# Nanobody substitutions against a DUF2971 domain-containing protein

The target is a DUF2971 domain-containing protein from Alphaproteobacteria.

Target sequence: MLDVTDPDTPIYRIFSKSRFLDLLRTRKNGLVNPAKWDDPFENFFLRASVTGPNGEVISISNLAKDWYGQCWTLHEDTDAMWRIYSPGTERDGIKVRTTIRKLFESLYDDADSFAALKYVIGTVSYETEAEIAAFMSGVTFQDIAFGGQATPFARLLCVKREAFAHEKEVRLLFQDLDPKRGANGVALFDFDVNGICDDVVLDPRLTETEAAALTDELKRAGCTLPIGRSPLYRVPAFSISLQ

Starting nanobody, numbered sequentially along the chain: DVQLVESGGGLVQAGGSLRLSCAASGFTYDSPYDYWGRQAPGKGREWVSGISWSGTKTAYASSVKGRFTISRDNAKNTLYLQMNNLKPEDTALYYCVKKTIYYESGLWYNGGSDYWGQGTQVTVSS

Predicted starting complex, target first:
Amino acid sequence: MLDVTDPDTPIYRIFSKSRFLDLLRTRKNGLVNPAKWDDPFENFFLRASVTGPNGEVISISNLAKDWYGQCWTLHEDTDAMWRIYSPGTERDGIKVRTTIRKLFESLYDDADSFAALKYVIGTVSYETEAEIAAFMSGVTFQDIAFGGQATPFARLLCVKREAFAHEKEVRLLFQDLDPKRGANGVALFDFDVNGICDDVVLDPRLTETEAAALTDELKRAGCTLPIGRSPLYRVPAFSISLQ
Amino acid sequence: DVQLVESGGGLVQAGGSLRLSCAASGFTYDSPYDYWGRQAPGKGREWVSGISWSGTKTAYASSVKGRFTISRDNAKNTLYLQMNNLKPEDTALYYCVKKTIYYESGLWYNGGSDYWGQGTQVTVSS
Repeated sequence: MLDVTDPDTPIYRIFSKSRFLDLLRTRKNGLVNPAKWDDPFENFFLRASVTGPNGEVISISNLAKDWYGQCWTLHEDTDAMWRIYSPGTERDGIKVRTTIRKLFESLYDDADSFAALKYVIGTVSYETEAEIAAFMSGVTFQDIAFGGQATPFARLLCVKREAFAHEKEVRLLFQDLDPKRGANGVALFDFDVNGICDDVVLDPRLTETEAAALTDELKRAGCTLPIGRSPLYRVPAFSISLQ
Repeated sequence: DVQLVESGGGLVQAGGSLRLSCAASGFTYDSPYDYWGRQAPGKGREWVSGISWSGTKTAYASSVKGRFTISRDNAKNTLYLQMNNLKPEDTALYYCVKKTIYYESGLWYNGGSDYWGQGTQVTVSS
């Protein structure tokens, strides 16, 4: 259930209007170091330390310093997403759709390297606290210290507590060992929204006039994608026959 | 068995054009990214151009940008390199590479062993 095997599976993310306009203008997508993510409980392992074979104490947060990520969801349309990422007074969140395949492909952009690529996409595992503790107890010093093979440490970045299972997160992760690429915990990648994404959906709480104005603004900014409006709050039409 | 077979190389005068093809067979998975590399006599390998499986991302080495165009036909499992305005310094063995992806523990990874073609020779005379 938590595994994604079809690369053409749709995934979604709500951007603020200002961030989406920046994305159109700059054609750069930003991945952020996990230490700067909004929910510190998503990365509870960052507060942990590992004891090396000679008694050294190595902070896991220091091991995460070369990693960058971005969170998407498998949920097509939920009230919670709009309330969190398109706050009530502005309601100007911009939901985009793409696929796992296209998002995964968007990171390959390094013309200077034949080097092994260190990026990952996958679903977040939602575990009980006991399962997380068991998982953490099985992590070896080699898994953490030599995570240049990426697999074990990327798995750690894709674990959350069961209470958050409603999020259905998909994480795009990148490990950058080149000190010149990332600045201030953000890694930037070329990202042509019009080519990589499939459509744009506006907040269902907008009035017709507000939605039309936002649509025109996005088009003027260079958006060529289909722009729709979430039907989440539309009242179903039906009739009842009385005899 | 997996195979990558390049073709379309040959001898051409400076300023001329060639179109290279890389036919892939025996692969049971979609590569997220494929590329052309080249190796001139006495030199190391040089990355030339890459393209994503969807075709939405392309990249070029600065030495060939504006002269070379990469493309692919996924129905034919074939990668192409259109080379225009060829120069003597473009003389090299050209080879295609398919990147490996794999699935493990619910995650998709870019990496692992890559597959390489044998190459096709391009020689540009002055």

All structures and effects on binding described here are computed predictions, not laboratory measurements.

## 1. Tyr33 to Glu

The first candidate changes Tyr33 to Glu in CDR1, and the modelled interface deteriorates. In the template, initially the starting design, Tyr33 rests against target Tyr108. The candidate has no reliable placement, possibly because a carboxylate is costly to bury beside an aromatic ring.

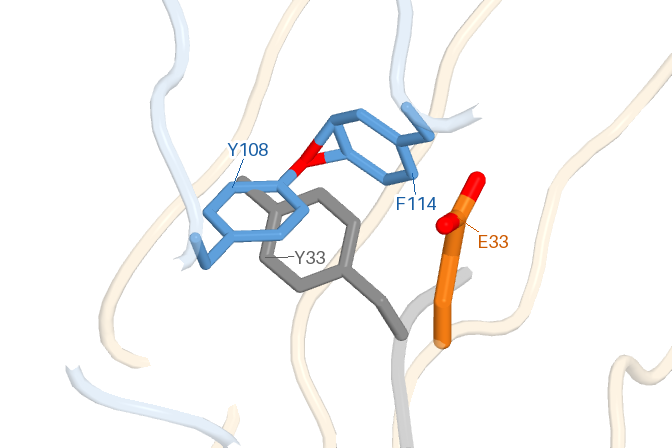
Tyr33 to Glu near target Tyr108 and Phe114, with the old side chain gray, the new one orange and target residues blue. Dashes in these pictures mark polar contacts in a single prediction; the discussion ignores those that don't recur across predictions.

## 2. Lys57 to Tyr, Leu107 to His

With Lys57 to Tyr in CDR2 and Leu107 to His in CDR3, computed binding goes down. Lys57 forms a salt bridge with target Asp109 and hydrogen bonds to the backbone of target Ser106 and Tyr108. Leu107 lies against target Val120, Gly122, Ala154 and Arg155. The binding mode becomes uncertain, and either substitution could be responsible.

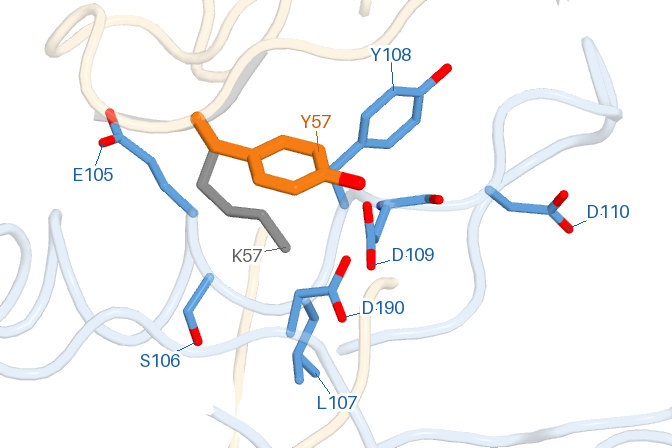
Lys57 to Tyr overlaid on the template's pose, near target Ser106, Tyr108 and Asp109.

## 3. Tyr102 to Leu, Leu107 to Ile

Changing Tyr102 to Leu and Leu107 to Ile in CDR3 leaves computed binding about level, so the template stays. Neither residue at 102 touches the target consistently. Ile107 still reaches target Val120 and Arg155, but not Gly122 or Ala154. Binder Ser105 loses a hydrogen bond while Tyr103 gains contact with target Val4, changes that may offset each other.

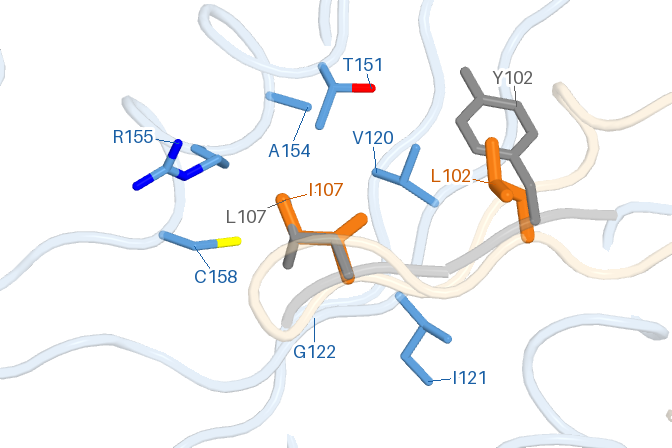
Leu107 to Ile and Tyr102 to Leu, with target Val120, Ala154 and Arg155.

## 4. Tyr103 to Gly

Computed binding goes down when Tyr103 in CDR3 changes to Gly. The tyrosine hydrogen-bonds to target Asp3, whereas the candidate cannot be positioned with confidence. Glycine offers no side chain for that bond and may also loosen the loop.

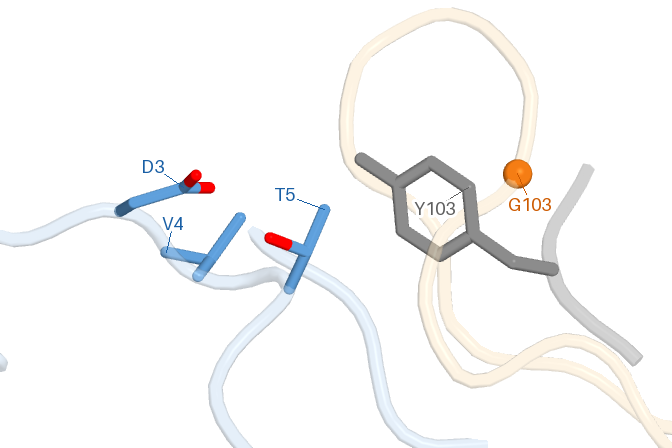
Tyr103 to Gly beside target Asp3, Val4 and Thr5.

## 5. Lys57 to His, Tyr102 to His

This candidate combines Lys57 to His with Tyr102 to His, and the modelled interface deteriorates. No dependable pose emerges. Histidine is shorter than lysine and mostly neutral, making it a poor partner for target Asp109. Since Tyr102 has no persistent contact, position 57 is the likelier cause, though it is not tested alone.

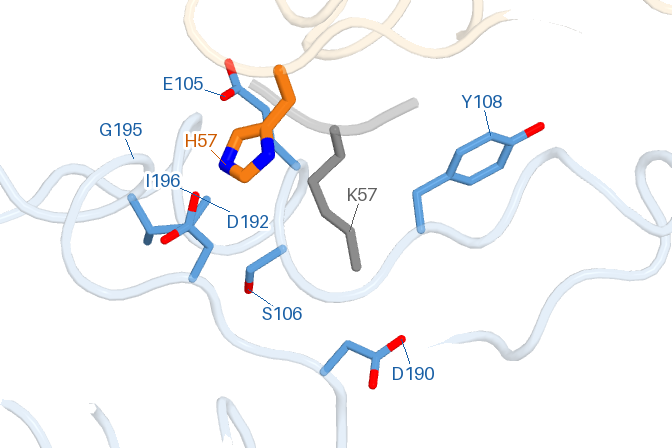
Lys57 to His near target Ser106, Tyr108 and Asp190.

## 6. Tyr35 to Asn, Lys57 to Leu

Pairing Tyr35 to Asn in CDR1 with Lys57 to Leu sends computed binding down, and the arrangement of the complex is unresolved. Tyr35 has no regular target contact in this template. Leucine cannot supply the salt bridge or hydrogen bonds of Lys57, again suggesting a need for its amine, although Asn35 may contribute.

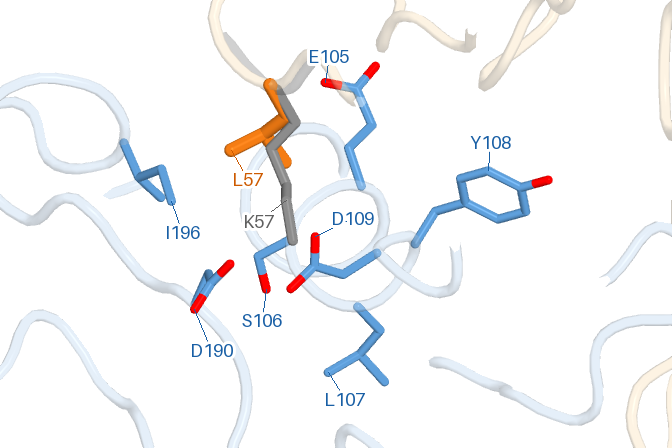
Lys57 to Leu overlaid on the template's pose, near target Ser106, Tyr108 and Asp109.

## 7. Ser105 to Thr, Tyr109 to Asn

Under Ser105 to Thr and Tyr109 to Asn, both in CDR3, the modelled interface deteriorates. Ser105 makes a backbone hydrogen bond to target Arg155, and Tyr109 covers target Val120. The candidate lacks a credible pose. Losing the ring may expose the valine, or the branched threonine may disturb the loop.

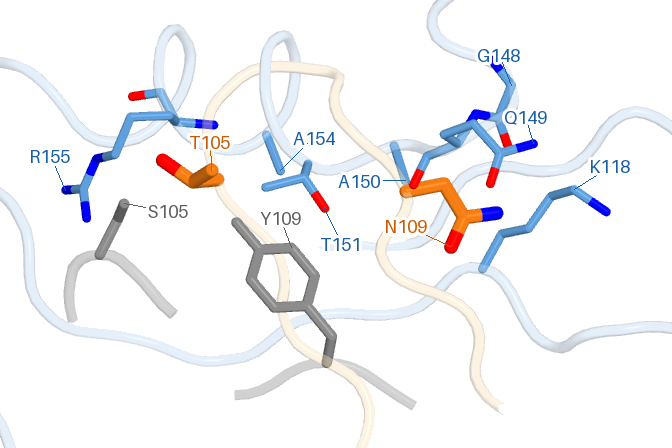
Tyr109 to Asn and Ser105 to Thr overlaid on the template's pose, near target Thr151, Ala154 and Arg155.

## 8. Gly106 to Ala

Gly106 to Ala in CDR3 drives computed binding down. The glycine only grazes target Asp3, Gly122, Thr123 and Arg155, yet an added methyl group leaves the placement uncertain. The position may lack room or require a backbone conformation that favors glycine.

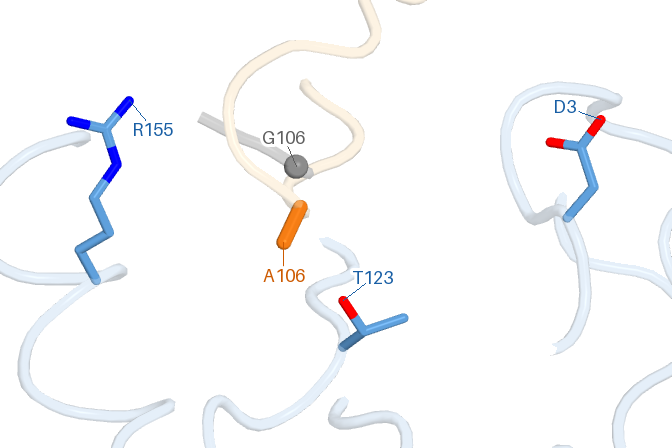
Gly106 to Ala among target Asp3, Thr123 and Arg155.

## 9. Gly106 to Arg, Leu107 to His

When Gly106 changes to Arg and Leu107 to His, the modelled interface deteriorates. The contacts around target Val120 and Gly122 give way to an unreliable pose. A bulky residue where alanine is already disfavored could explain this, but the effect of His107 is not separated.

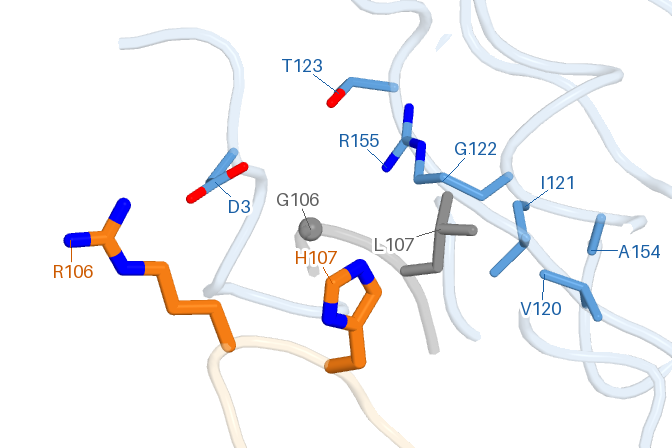
Leu107 to His and Gly106 to Arg overlaid on the template's pose, near target Val120, Thr123 and Arg155.

## 10. Asp30 to Phe

With Asp30 to Phe in CDR1, the modelled interface improves, and the candidate becomes the template. Asp30 forms a salt bridge with target Arg101, whereas Phe30 nestles against Pro7, Arg101 and Phe104. Burying this largely nonpolar patch appears to be worth more than the ion pair. Binder Trp108 also reaches target Phe104, while Lys57 and Gly106 gain hydrogen bonds to target Glu105 and Thr123, respectively.

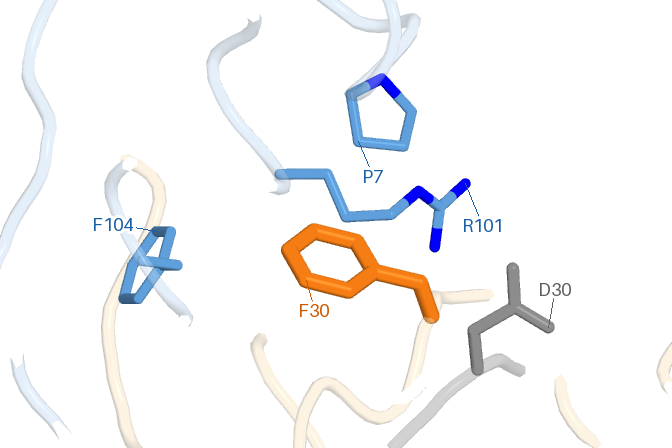
Asp30 to Phe with target Pro7, Arg101 and Phe104.

## 11. Tyr33 to Ala, Leu107 to Arg

Tyr33 to Ala together with Leu107 to Arg sends computed binding up sharply, and both are carried forward. Like the tyrosine in the current template, Ala33 touches target Tyr108 and Phe114, without the charge of the earlier glutamate. Arg107 keeps the contact with target Val120, adds Gly122 and Cys158, and hydrogen-bonds to Ser125 and the Thr123 backbone. Its long chain and polar tip seem to suit this strand despite the nearby positive charge of target Arg155.

Binder Tyr35, Trp47 and Thr56 newly reach target Phe114, Asp110 and Gly195, respectively, while Lys57 loses its bond to Glu105. The smaller Ala33 may allow a closer approach, but neither substitution can be credited alone.

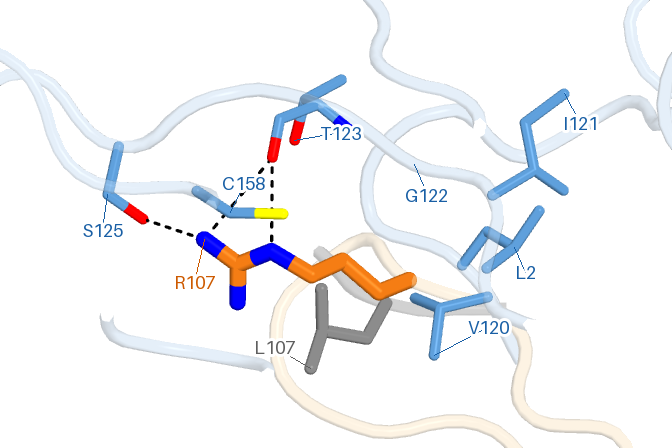
Leu107 to Arg near target Val120, Thr123, Ser125 and Cys158.

## 12. Thr56 to Asp, Lys99 to Arg

After Thr56 to Asp in CDR2 and Lys99 to Arg in CDR3, computed binding goes down steeply. Thr56 sits against target Gly195 and Ile196. Lys99 lies along target Phe114 and hydrogen-bonds to the backbone of Phe114 and Ala115. The candidate finds no trustworthy orientation, perhaps because aspartate places charge on a nonpolar surface or because arginine is too broad for the lysine's site.

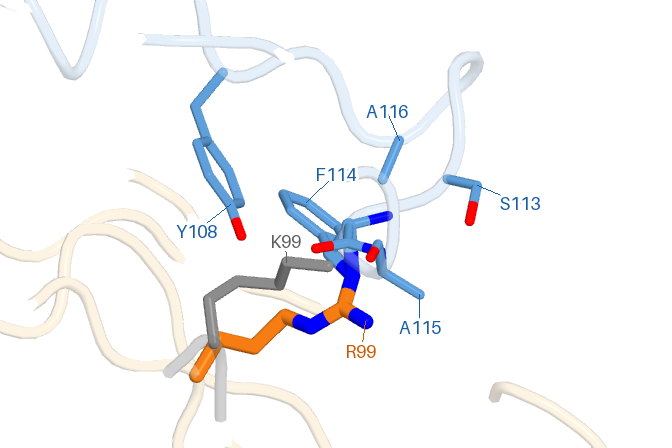
Lys99 to Arg near target Tyr108, Phe114 and Ala115.

## 13. Ser52 to Thr, Gly55 to Arg

Changing Ser52 to Thr and Gly55 to Arg in CDR2 improves the modelled interface, giving a new template. Thr52 retains the contact with target Glu105 and adds Tyr108, plausibly through its methyl group. Position 55 makes no lasting contact before or after, so the contacts do not reveal its role. Binder Lys57 regains its salt bridge to target Asp109 and shifts its packing from Ser106 and Asp109 to Asp190, while Thr56 leaves Gly195. Which substitution drives the gain is unresolved.

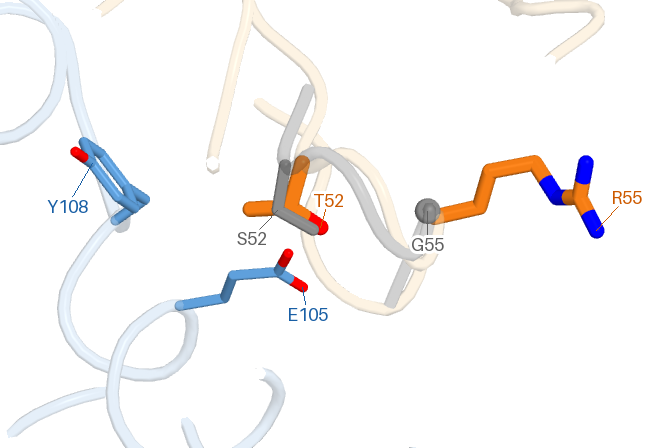
Ser52 to Thr and Gly55 to Arg, with target Glu105 and Tyr108.

## 14. Tyr35 to Asp

The modelled interface deteriorates severely with Tyr35 to Asp. The tyrosine now leans on target Phe114, which aspartate scarcely reaches. Binder Lys99 loses its packing against Phe114 and its bond to the Ala115 backbone, and the Lys57 salt bridge disappears. The ring therefore seems to support neighboring contacts as well as its own.

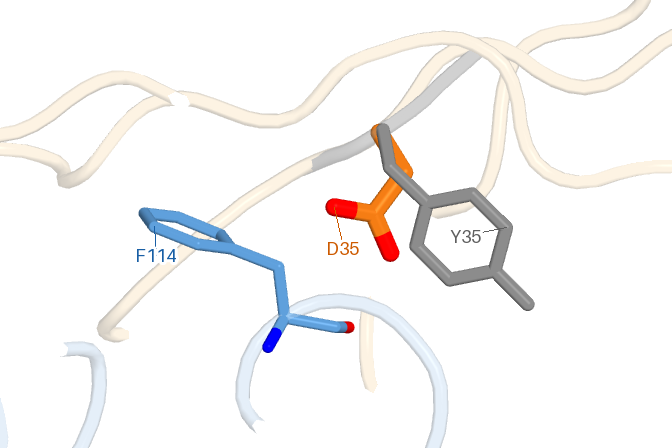
Tyr35 to Asp beside target Phe114, with the old binder overlaid on the new pose.

## 15. Tyr109 to Phe

With Tyr109 to Phe, computed binding is essentially unchanged, and the template is retained. Both rings contact target Val120 and Thr151, suggesting that the hydroxyl is dispensable. Binder Trp108 gains contacts with target Val4, Asp6 and Ile100, while Arg107 loses Val120.

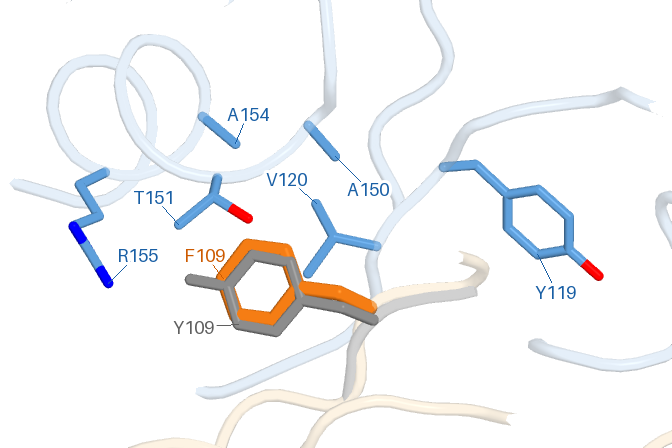
Tyr109 to Phe near target Val120 and Thr151.

## Resulting design

Candidate 13 is the best overall, carrying Asp30 to Phe, Tyr33 to Ala, Ser52 to Thr, Gly55 to Arg and Leu107 to Arg. Its interface is confidently modelled, and its computed binding is far above that of the starting design.

Final sequence: DVQLVESGGGLVQAGGSLRLSCAASGFTYFSPADYWGRQAPGKGREWVSGITWSRTKTAYASSVKGRFTISRDNAKNTLYLQMNNLKPEDTALYYCVKKTIYYESGRWYNGGSDYWGQGTQVTVSS

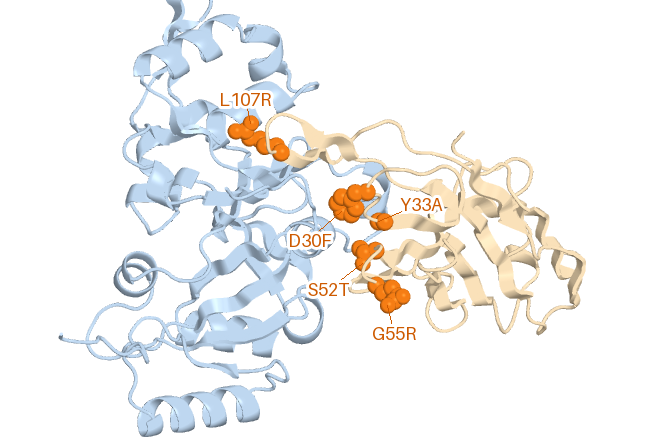
The final complex, with the target pale blue, the binder pale orange and side chains that differ from the start as orange spheres.

## What the target wants from a binder

The predictions favor nonpolar coverage of target Phe104, Tyr108 and Phe114, with an aromatic residue at binder position 30 and tyrosine at 35. Small uncharged residues at 33 and 52 and lysines at 57 and 99 also feature, the lysines bonding to the target backbone, although these preferences rest on paired substitutions.

Along the target strand from Tyr119 to Ser125, the favored CDR3 has glycine at 106, arginine at 107 (introduced together with Ala33) and an aromatic ring at 109. Binder Trp108 and Asn110, never varied, pair with that strand's backbone, while Tyr103 meets the target's N-terminal segment.

The predictions argue against acidic residues at binder positions 33 and 35, any side chain at 106, glycine at 103 and, less directly, replacing Lys57.